The binder covers a largely hydrophobic surface of a Bacillaceae spore coat protein, where a helix lies beside the exposed edge of a β-strand. The binder itself is a 69-residue miniprotein. All structures and outcomes here come from computational prediction, and none has been measured.

Target sequence: MSNYNSSVSKSCIYELMATLLKEEEWLEDESSFFTLDKEKSSLPFLLYMNRGNLFVGKGMEEGEGDWLLSSFFTLKTLHADGACATLSVLEPIGIDGCRVASFSEVFSLLETNFCLTVDLTCFCAIQFLPSQLIERPLPDIEPKCK

Starting binder sequence: PPIRRETAEQFRAKLDPDSRDERLLIRIIDRFKPDLVEVQGDTARFFVRDASGKIVLMIIFIIGALKNN

Backbone model:
Amino acid sequence: MSNYNSSVSKSCIYELMATLLKEEEWLEDESSFFTLDKEKSSLPFLLYMNRGNLFVGKGMEEGEGDWLLSSFFTLKTLHADGACATLSVLEPIGIDGCRVASFSEVFSLLETNFCLTVDLTCFCAIQFLPSQLIERPLPDIEPKCK
Amino acid sequence: PPIRRETAEQFRAKLDPDSRDERLLIRIIDRFKPDLVEVQGDTARFFVRDASGKIVLMIIFIIGALKNN
């Protein structure tokens, strides 16, 4: 149905994020939805591709460590092109302190230095997660993983 | 769990504007004005439609973490 020359000019997710950022500027006195602040106000989210599959981002950073595969993001930069965004990648951690893959197992989302740039028109759904998950302190127990 | 449907206005009235995460939901509802919110377990779903009525985006929130956790 859709003609890419006319119907793909703007992403609904892009417009959502742009609207929230604009209102954030008007309401900003101490904190924001998309910027880090003293109250840890980053808003984590998942993205679903147009067929409904959960998007998994692959992050690399300089060094010799493993790659980080994660579906958990915060917005770093919304590009002026009406489609693209640079996302910060979060590391999903279960209650036992070990990396997990699915949201149902996530206890904490740790900030990382990994980023990736995406075309938001590739997605049909966004799932916002509680901001309290960002750097949520683990229980006082020994992790099962190293 | 069974899906329950509320009007967006009924759902909005229950949100706490002092909660930062719930302010996001209020802004989304006010901006996109969905007719209905589907609630299933701790999840709320909103559907954004184009001018022809076709769903072009689904927005999902986790409600339980916003109120009871």

At the start, the binder's third strand pairs with the target's edge, with backbone hydrogen bonds from Met58 and Ile60 to target Cys124, Ile126 and Phe128. The binder's second helix lies against target Leu16, Leu20 and Glu23. Each round mutates the best binder so far, called the reference.

Q: I need a binder at least as good as the starting design. Does glutamate in place of Met58 clear that bar?

A: Yes, it is predicted to surpass it, and becomes the reference. Both residues hydrogen-bond through the backbone to target Cys124 and Ile126 and rest against Ala125. The new negative charge may suit this site, though the contacts reveal no partner for it.

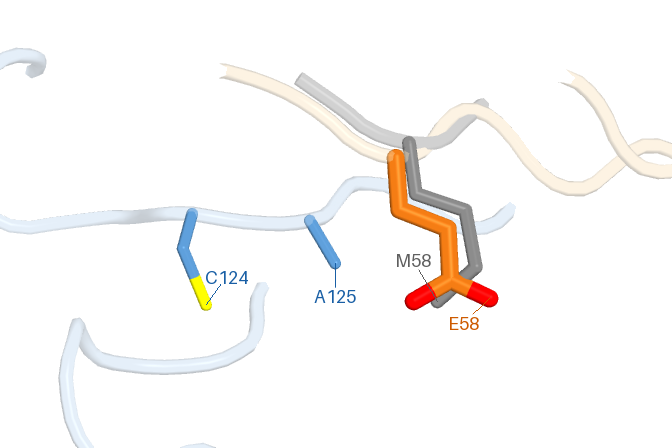
Glutamate (orange) in place of Met58 (gray), with target Cys124 and Ala125 (blue). Dashes in these pictures mark polar contacts in a single prediction; the discussion ignores those that don't recur across predictions.

Q: Would lysine in place of Glu58 bind better or worse than the reference?

A: Worse, by prediction, so Glu58 stays. The strand pairing and the contact with target Ala125 survive, which suggests that the charge reversal is responsible.

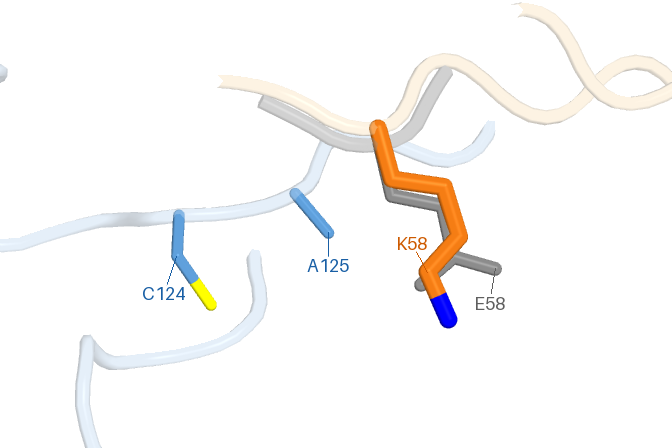
Lysine in place of Glu58, beside target Cys124 and Ala125.

Q: I'm deciding whether to order the variant with arginine in place of Asn68. How does it compare?

A: Predicted binding is about the same, and Asn68 is kept. Neither residue makes lasting contact with the target from this loop near the binder's end.

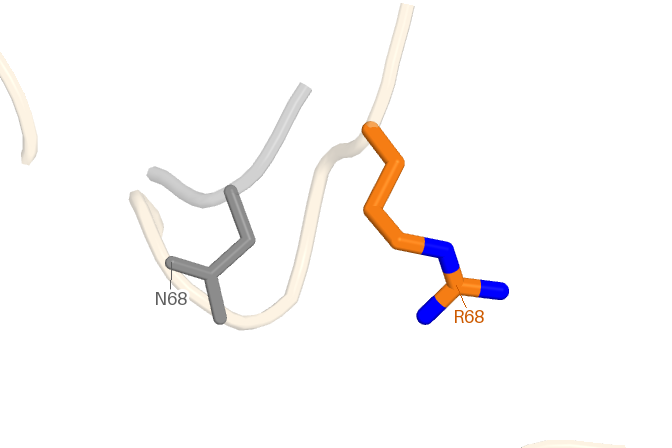
Arginine in place of Asn68, with the old binder laid onto the new pose and no target residue near enough to draw.

Q: Does glutamine in place of Glu58 reduce binding?

A: Yes, predicted binding falls, and the reference stands. Glutamine has nearly glutamate's shape and makes the same contacts, but it is neutral. With methionine and lysine also behind glutamate, negative charge is the likeliest advantage.

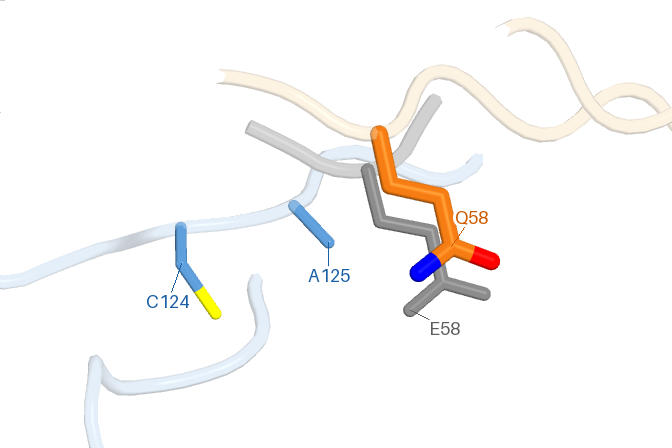
Glutamine in place of Glu58, beside target Cys124 and Ala125.

Q: Does it hurt or help to combine glutamine in place of Arg20, leucine in place of Asp21, isoleucine in place of Leu57 and tyrosine in place of Phe61?

A: It hurts predicted binding greatly, and none is kept. The binder shifts. In its helix, position 20 loses a salt bridge to target Glu24, and Leu21 cannot reproduce aspartate's hydrogen bonds to target Ser131. In its strand, Ile57 trades target Ala125 for Leu16, while Tyr61 leaves target Leu43 and Phe128. No single mutation can be blamed.

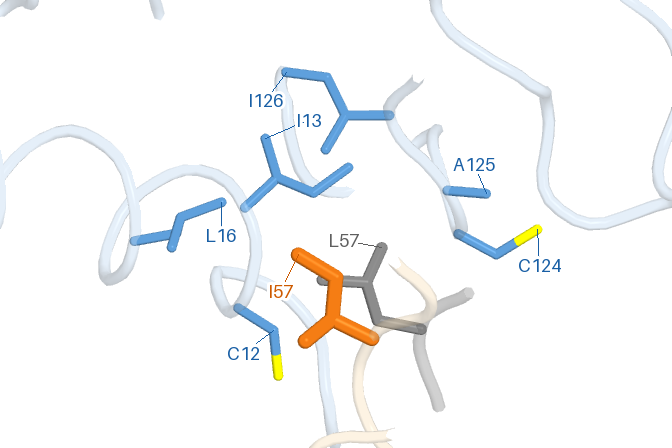
Isoleucine in place of Leu57, among target Cys12, Ile13, Leu16 and Ala125.

Q: Is a variant at least as good as the reference if it has isoleucine in place of each of Leu24, Leu57 and Glu58, plus leucine in place of Ile60?

A: No, it is predicted to fall far short and is set aside. The binder's strand slips by one residue, so positions 57 and 59 take over the backbone bonds of 58 and 60. Ile24 moves from target Leu20 and Leu43 to Phe34, and binder Asp21 loses target Ser131. Ile58 now faces target Leu16, Ile126 and Phe128, hinting that a hydrophobic residue can favor the slip, though this round cannot isolate it.

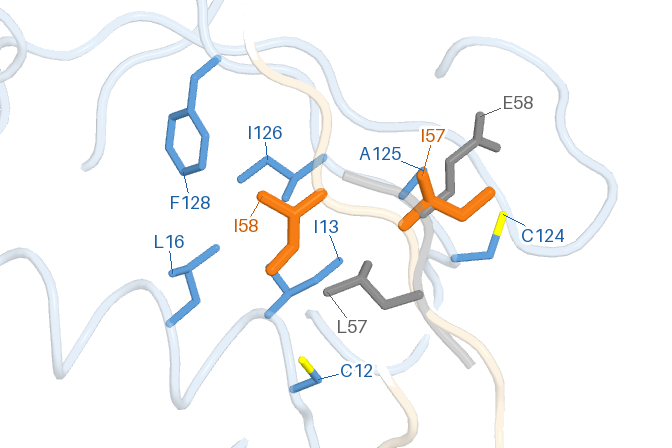
Isoleucine in place of both Leu57 and Glu58, near target Leu16, Cys124, Ala125, Ile126 and Phe128.

Q: Would serine in place of Asp21 bind better or worse?

A: Far worse in the prediction, so Asp21 remains. From the binder's helix, aspartate touches target Leu43 and hydrogen-bonds to both the backbone and side chain of Ser131. Serine holds no steady contact, probably because it is too short to anchor this end of the helix.

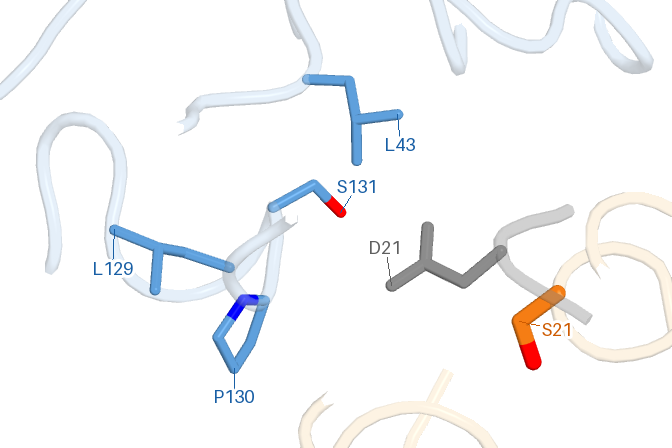
Serine in place of Asp21, near target Leu43, Leu129, Pro130 and Ser131.

Q: Suppose I order methionine in place of Phe61. Should I expect better or worse binding?

A: Worse; computed binding drops, and the mutation is discarded. The phenylalanine ring sits against target Leu43 and Phe128, whereas methionine only grazes Phe128. A slim, flexible chain seems to fill this space less well.

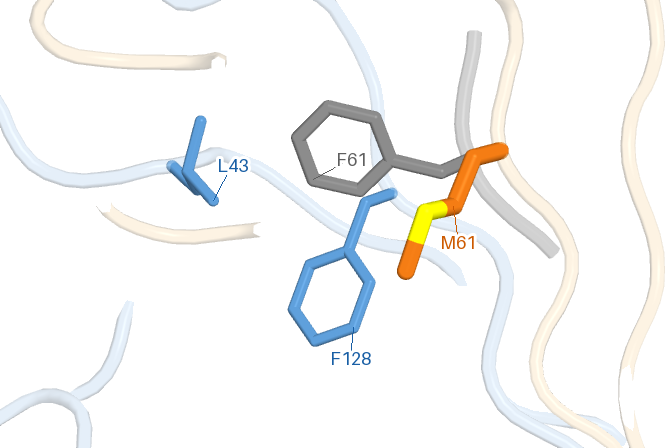
Methionine in place of Phe61, beside target Leu43 and Phe128.

Q: Is binding reduced by glutamate in place of Asp21, valine in place of Leu57, isoleucine in place of Glu58 and serine in place of Asn68 together?

A: Yes, predicted binding falls sharply, leaving the reference unchanged. Glu21 keeps the charge but loses the bonds to target Ser131, merely brushing Gln132. Val57 and Ile58 both lose target Ala125, and position 68 stays off the interface. Glutamate may be too long for its site, but the effects cannot be separated.

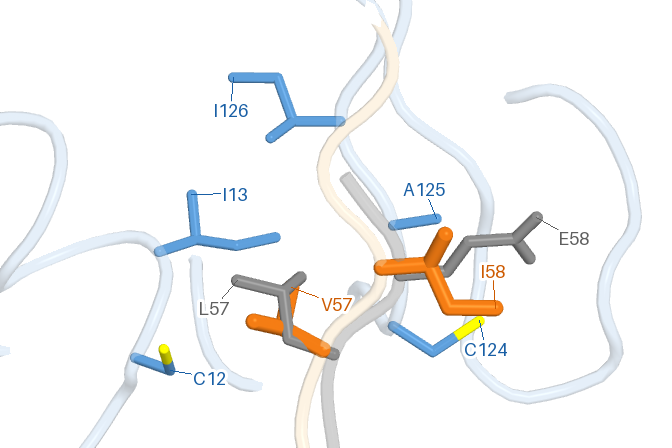
Valine in place of Leu57 and isoleucine in place of Glu58, near target Cys12, Ile13, Cys124, Ala125 and Ile126.

Q: Does threonine in place of Val48 hurt or help?

A: It hurts modelled binding badly, so Val48 stays. Valine, on the binder's second strand, just reaches target Cys12, and threonine makes no stable contact. So small a loss does not explain the result; a polar hydroxyl might disturb the binder's own packing.

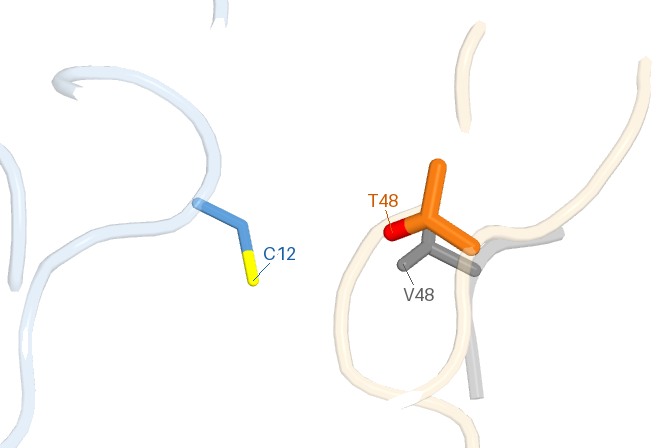
Threonine in place of Val48, near target Cys12.

Q: Can a variant match the reference with glutamate in place of Asp21, isoleucine in place of Glu58, histidine in place of Ile59 and valine in place of Ile62?

A: No, its predicted binding is far weaker, and it is dropped. The pose shifts: His59 takes up backbone bonds to target Ile126 and Phe128, while Ile58 gives up strand pairing to lie against target Leu16 and Ile126. Glu21 loses target Ser131, and Val62 loses target Phe103, Phe128 and Pro130. Any of these mutations could contribute.

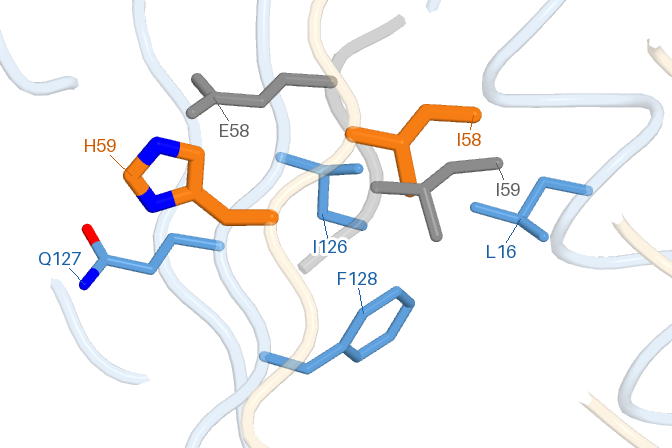
Isoleucine in place of Glu58 and histidine in place of Ile59, with the old binder laid onto the new pose, near target Leu16, Ile126, Gln127 and Phe128.

Q: Would leucine in place of Ile28 bind better or worse?

A: Worse, as modelled, so Ile28 is retained. Both isomers reach from the binder's helix to target Leu16, Leu20 and Phe128, and the contacts leave the difference unexplained.

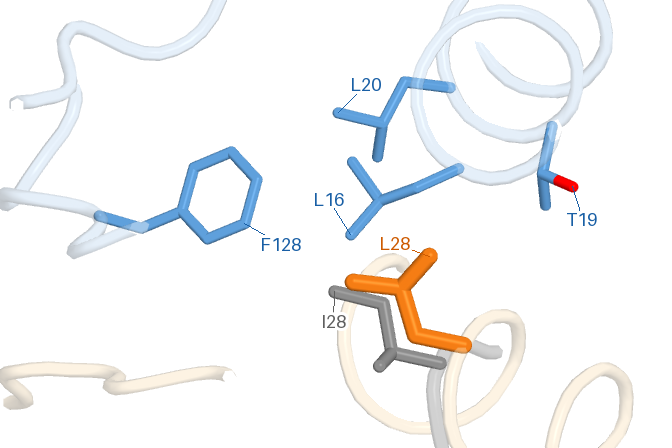
Leucine in place of Ile28, among target Leu16, Thr19, Leu20 and Phe128.

Q: I'm considering ordering proline in place of Phe61. Which way does binding move?

A: Predicted binding drops steeply, and proline is rejected. The ring's contacts with target Leu43 and Phe128 vanish. Proline also lacks a backbone NH and restricts the chain's shape, so it probably distorts the pairing strand.

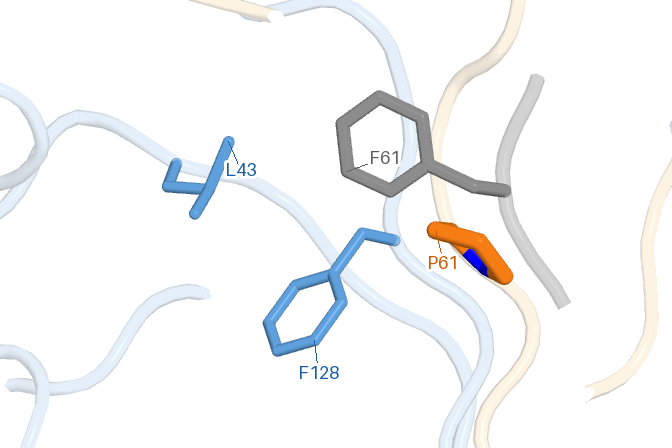
Proline in place of Phe61, near target Leu43 and Phe128.

Q: Does phenylalanine in place of Leu57 reduce binding?

A: Yes, according to the prediction, so Leu57 stays. The ring keeps target Cys12, Ile13 and Ala125 and adds Cys124 and Ile126, but binder Ile28 loses target Phe128. Extra bulk here may loosen the packing nearby.

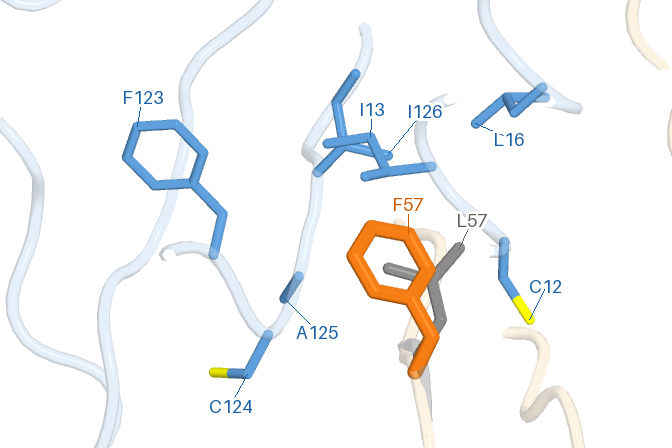
Phenylalanine in place of Leu57, among target Cys12, Ile13, Cys124, Ala125 and Ile126.

Q: Does tryptophan in place of Phe61 hurt or help?

A: It helps predicted binding, and this variant becomes the reference. Tryptophan meets the same target residues, Leu43 and Phe128, and its broader ring plausibly covers that hydrophobic patch more fully.

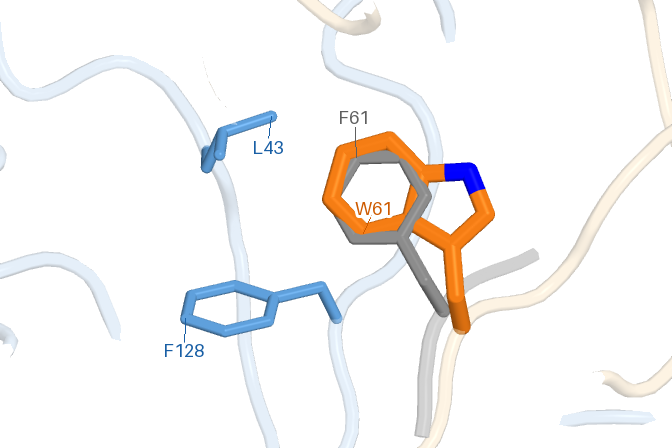
Tryptophan in place of Phe61, beside target Leu43 and Phe128.

Q: Does a variant measure up to the reference with isoleucine in place of Leu24, glutamate in place of Asp35, glycine in place of Ser52 and phenylalanine in place of Ile63?

A: Yes, it is predicted to bind better, and all four are carried forward. Only position 24 touches the target, keeping Glu23 and Leu43 while losing Leu20; the others lie in the binder's first strand and loops. Binder Arg23 gains a salt bridge to target Glu23, and binder Phe32 reaches target Cys12. The helix may settle more favorably, but no one mutation earns the credit.

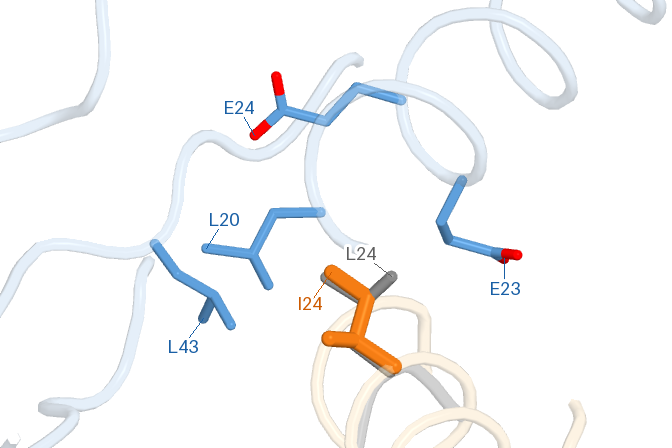
Isoleucine in place of Leu24, among target Leu20, Glu23, Glu24 and Leu43.

Q: Would isoleucine in place of Val48 bind better or worse?

A: Neither; predicted binding is about the same, and Val48 stays. Both rest against target Cys12. Given the threonine result, being nonpolar seems to matter more here than a small change in size.

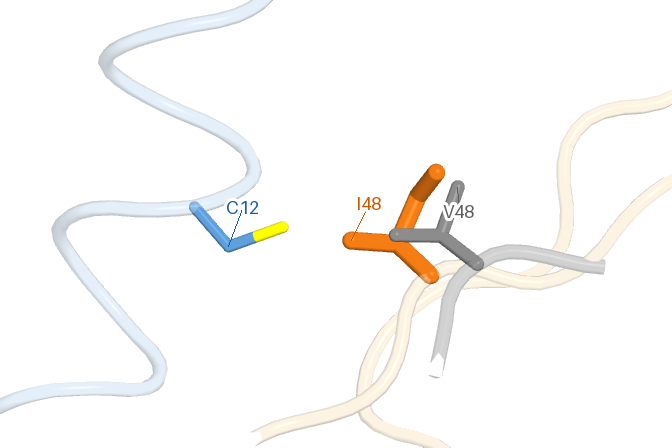
Isoleucine in place of Val48, beside target Cys12.

The best design overall carries Ile24, Glu35, Gly52, Glu58, Trp61 and Phe63. It is predicted to bind far better than the start, with a confidently modelled interface.

Final binder sequence: PPIRRETAEQFRAKLDPDSRDERILIRIIDRFKPELVEVQGDTARFFVRDAGGKIVLEIIWIFGALKNN

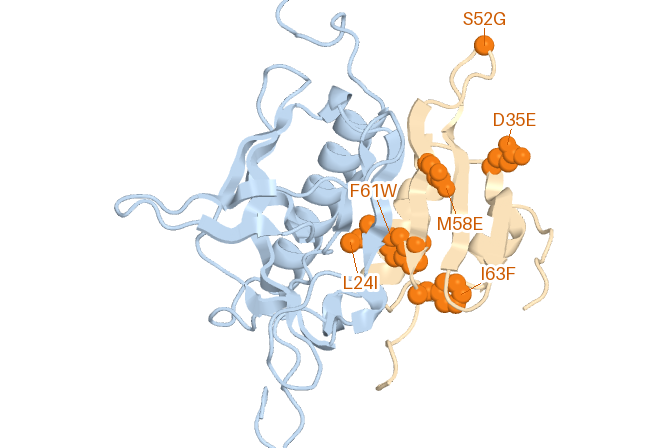
The whole final complex, with the target pale blue, the binder pale orange and side chains that differ from the start as orange spheres.

The predictions favor a binder strand paired in register with target Cys124, Ile126 and Phe128 through positions 58, 60 and 62. Along it, they prefer leucine at 57, negatively charged glutamate at 58, and tryptophan at 61 over target Leu43 and Phe128. On the binder's helix they favor Asp21 bonded to target Ser131 and Ile28 against target Leu16 and Phe128; the best design also sets arginines against target Glu15 and Glu23. Binder position 48 suits nonpolar valine or isoleucine.

In the binder, the predictions argue against serine at 21, leucine at 28, threonine at 48, phenylalanine at 57, neutral or positive residues at 58, methionine or proline at 61, and combinations that slide the strand out of register.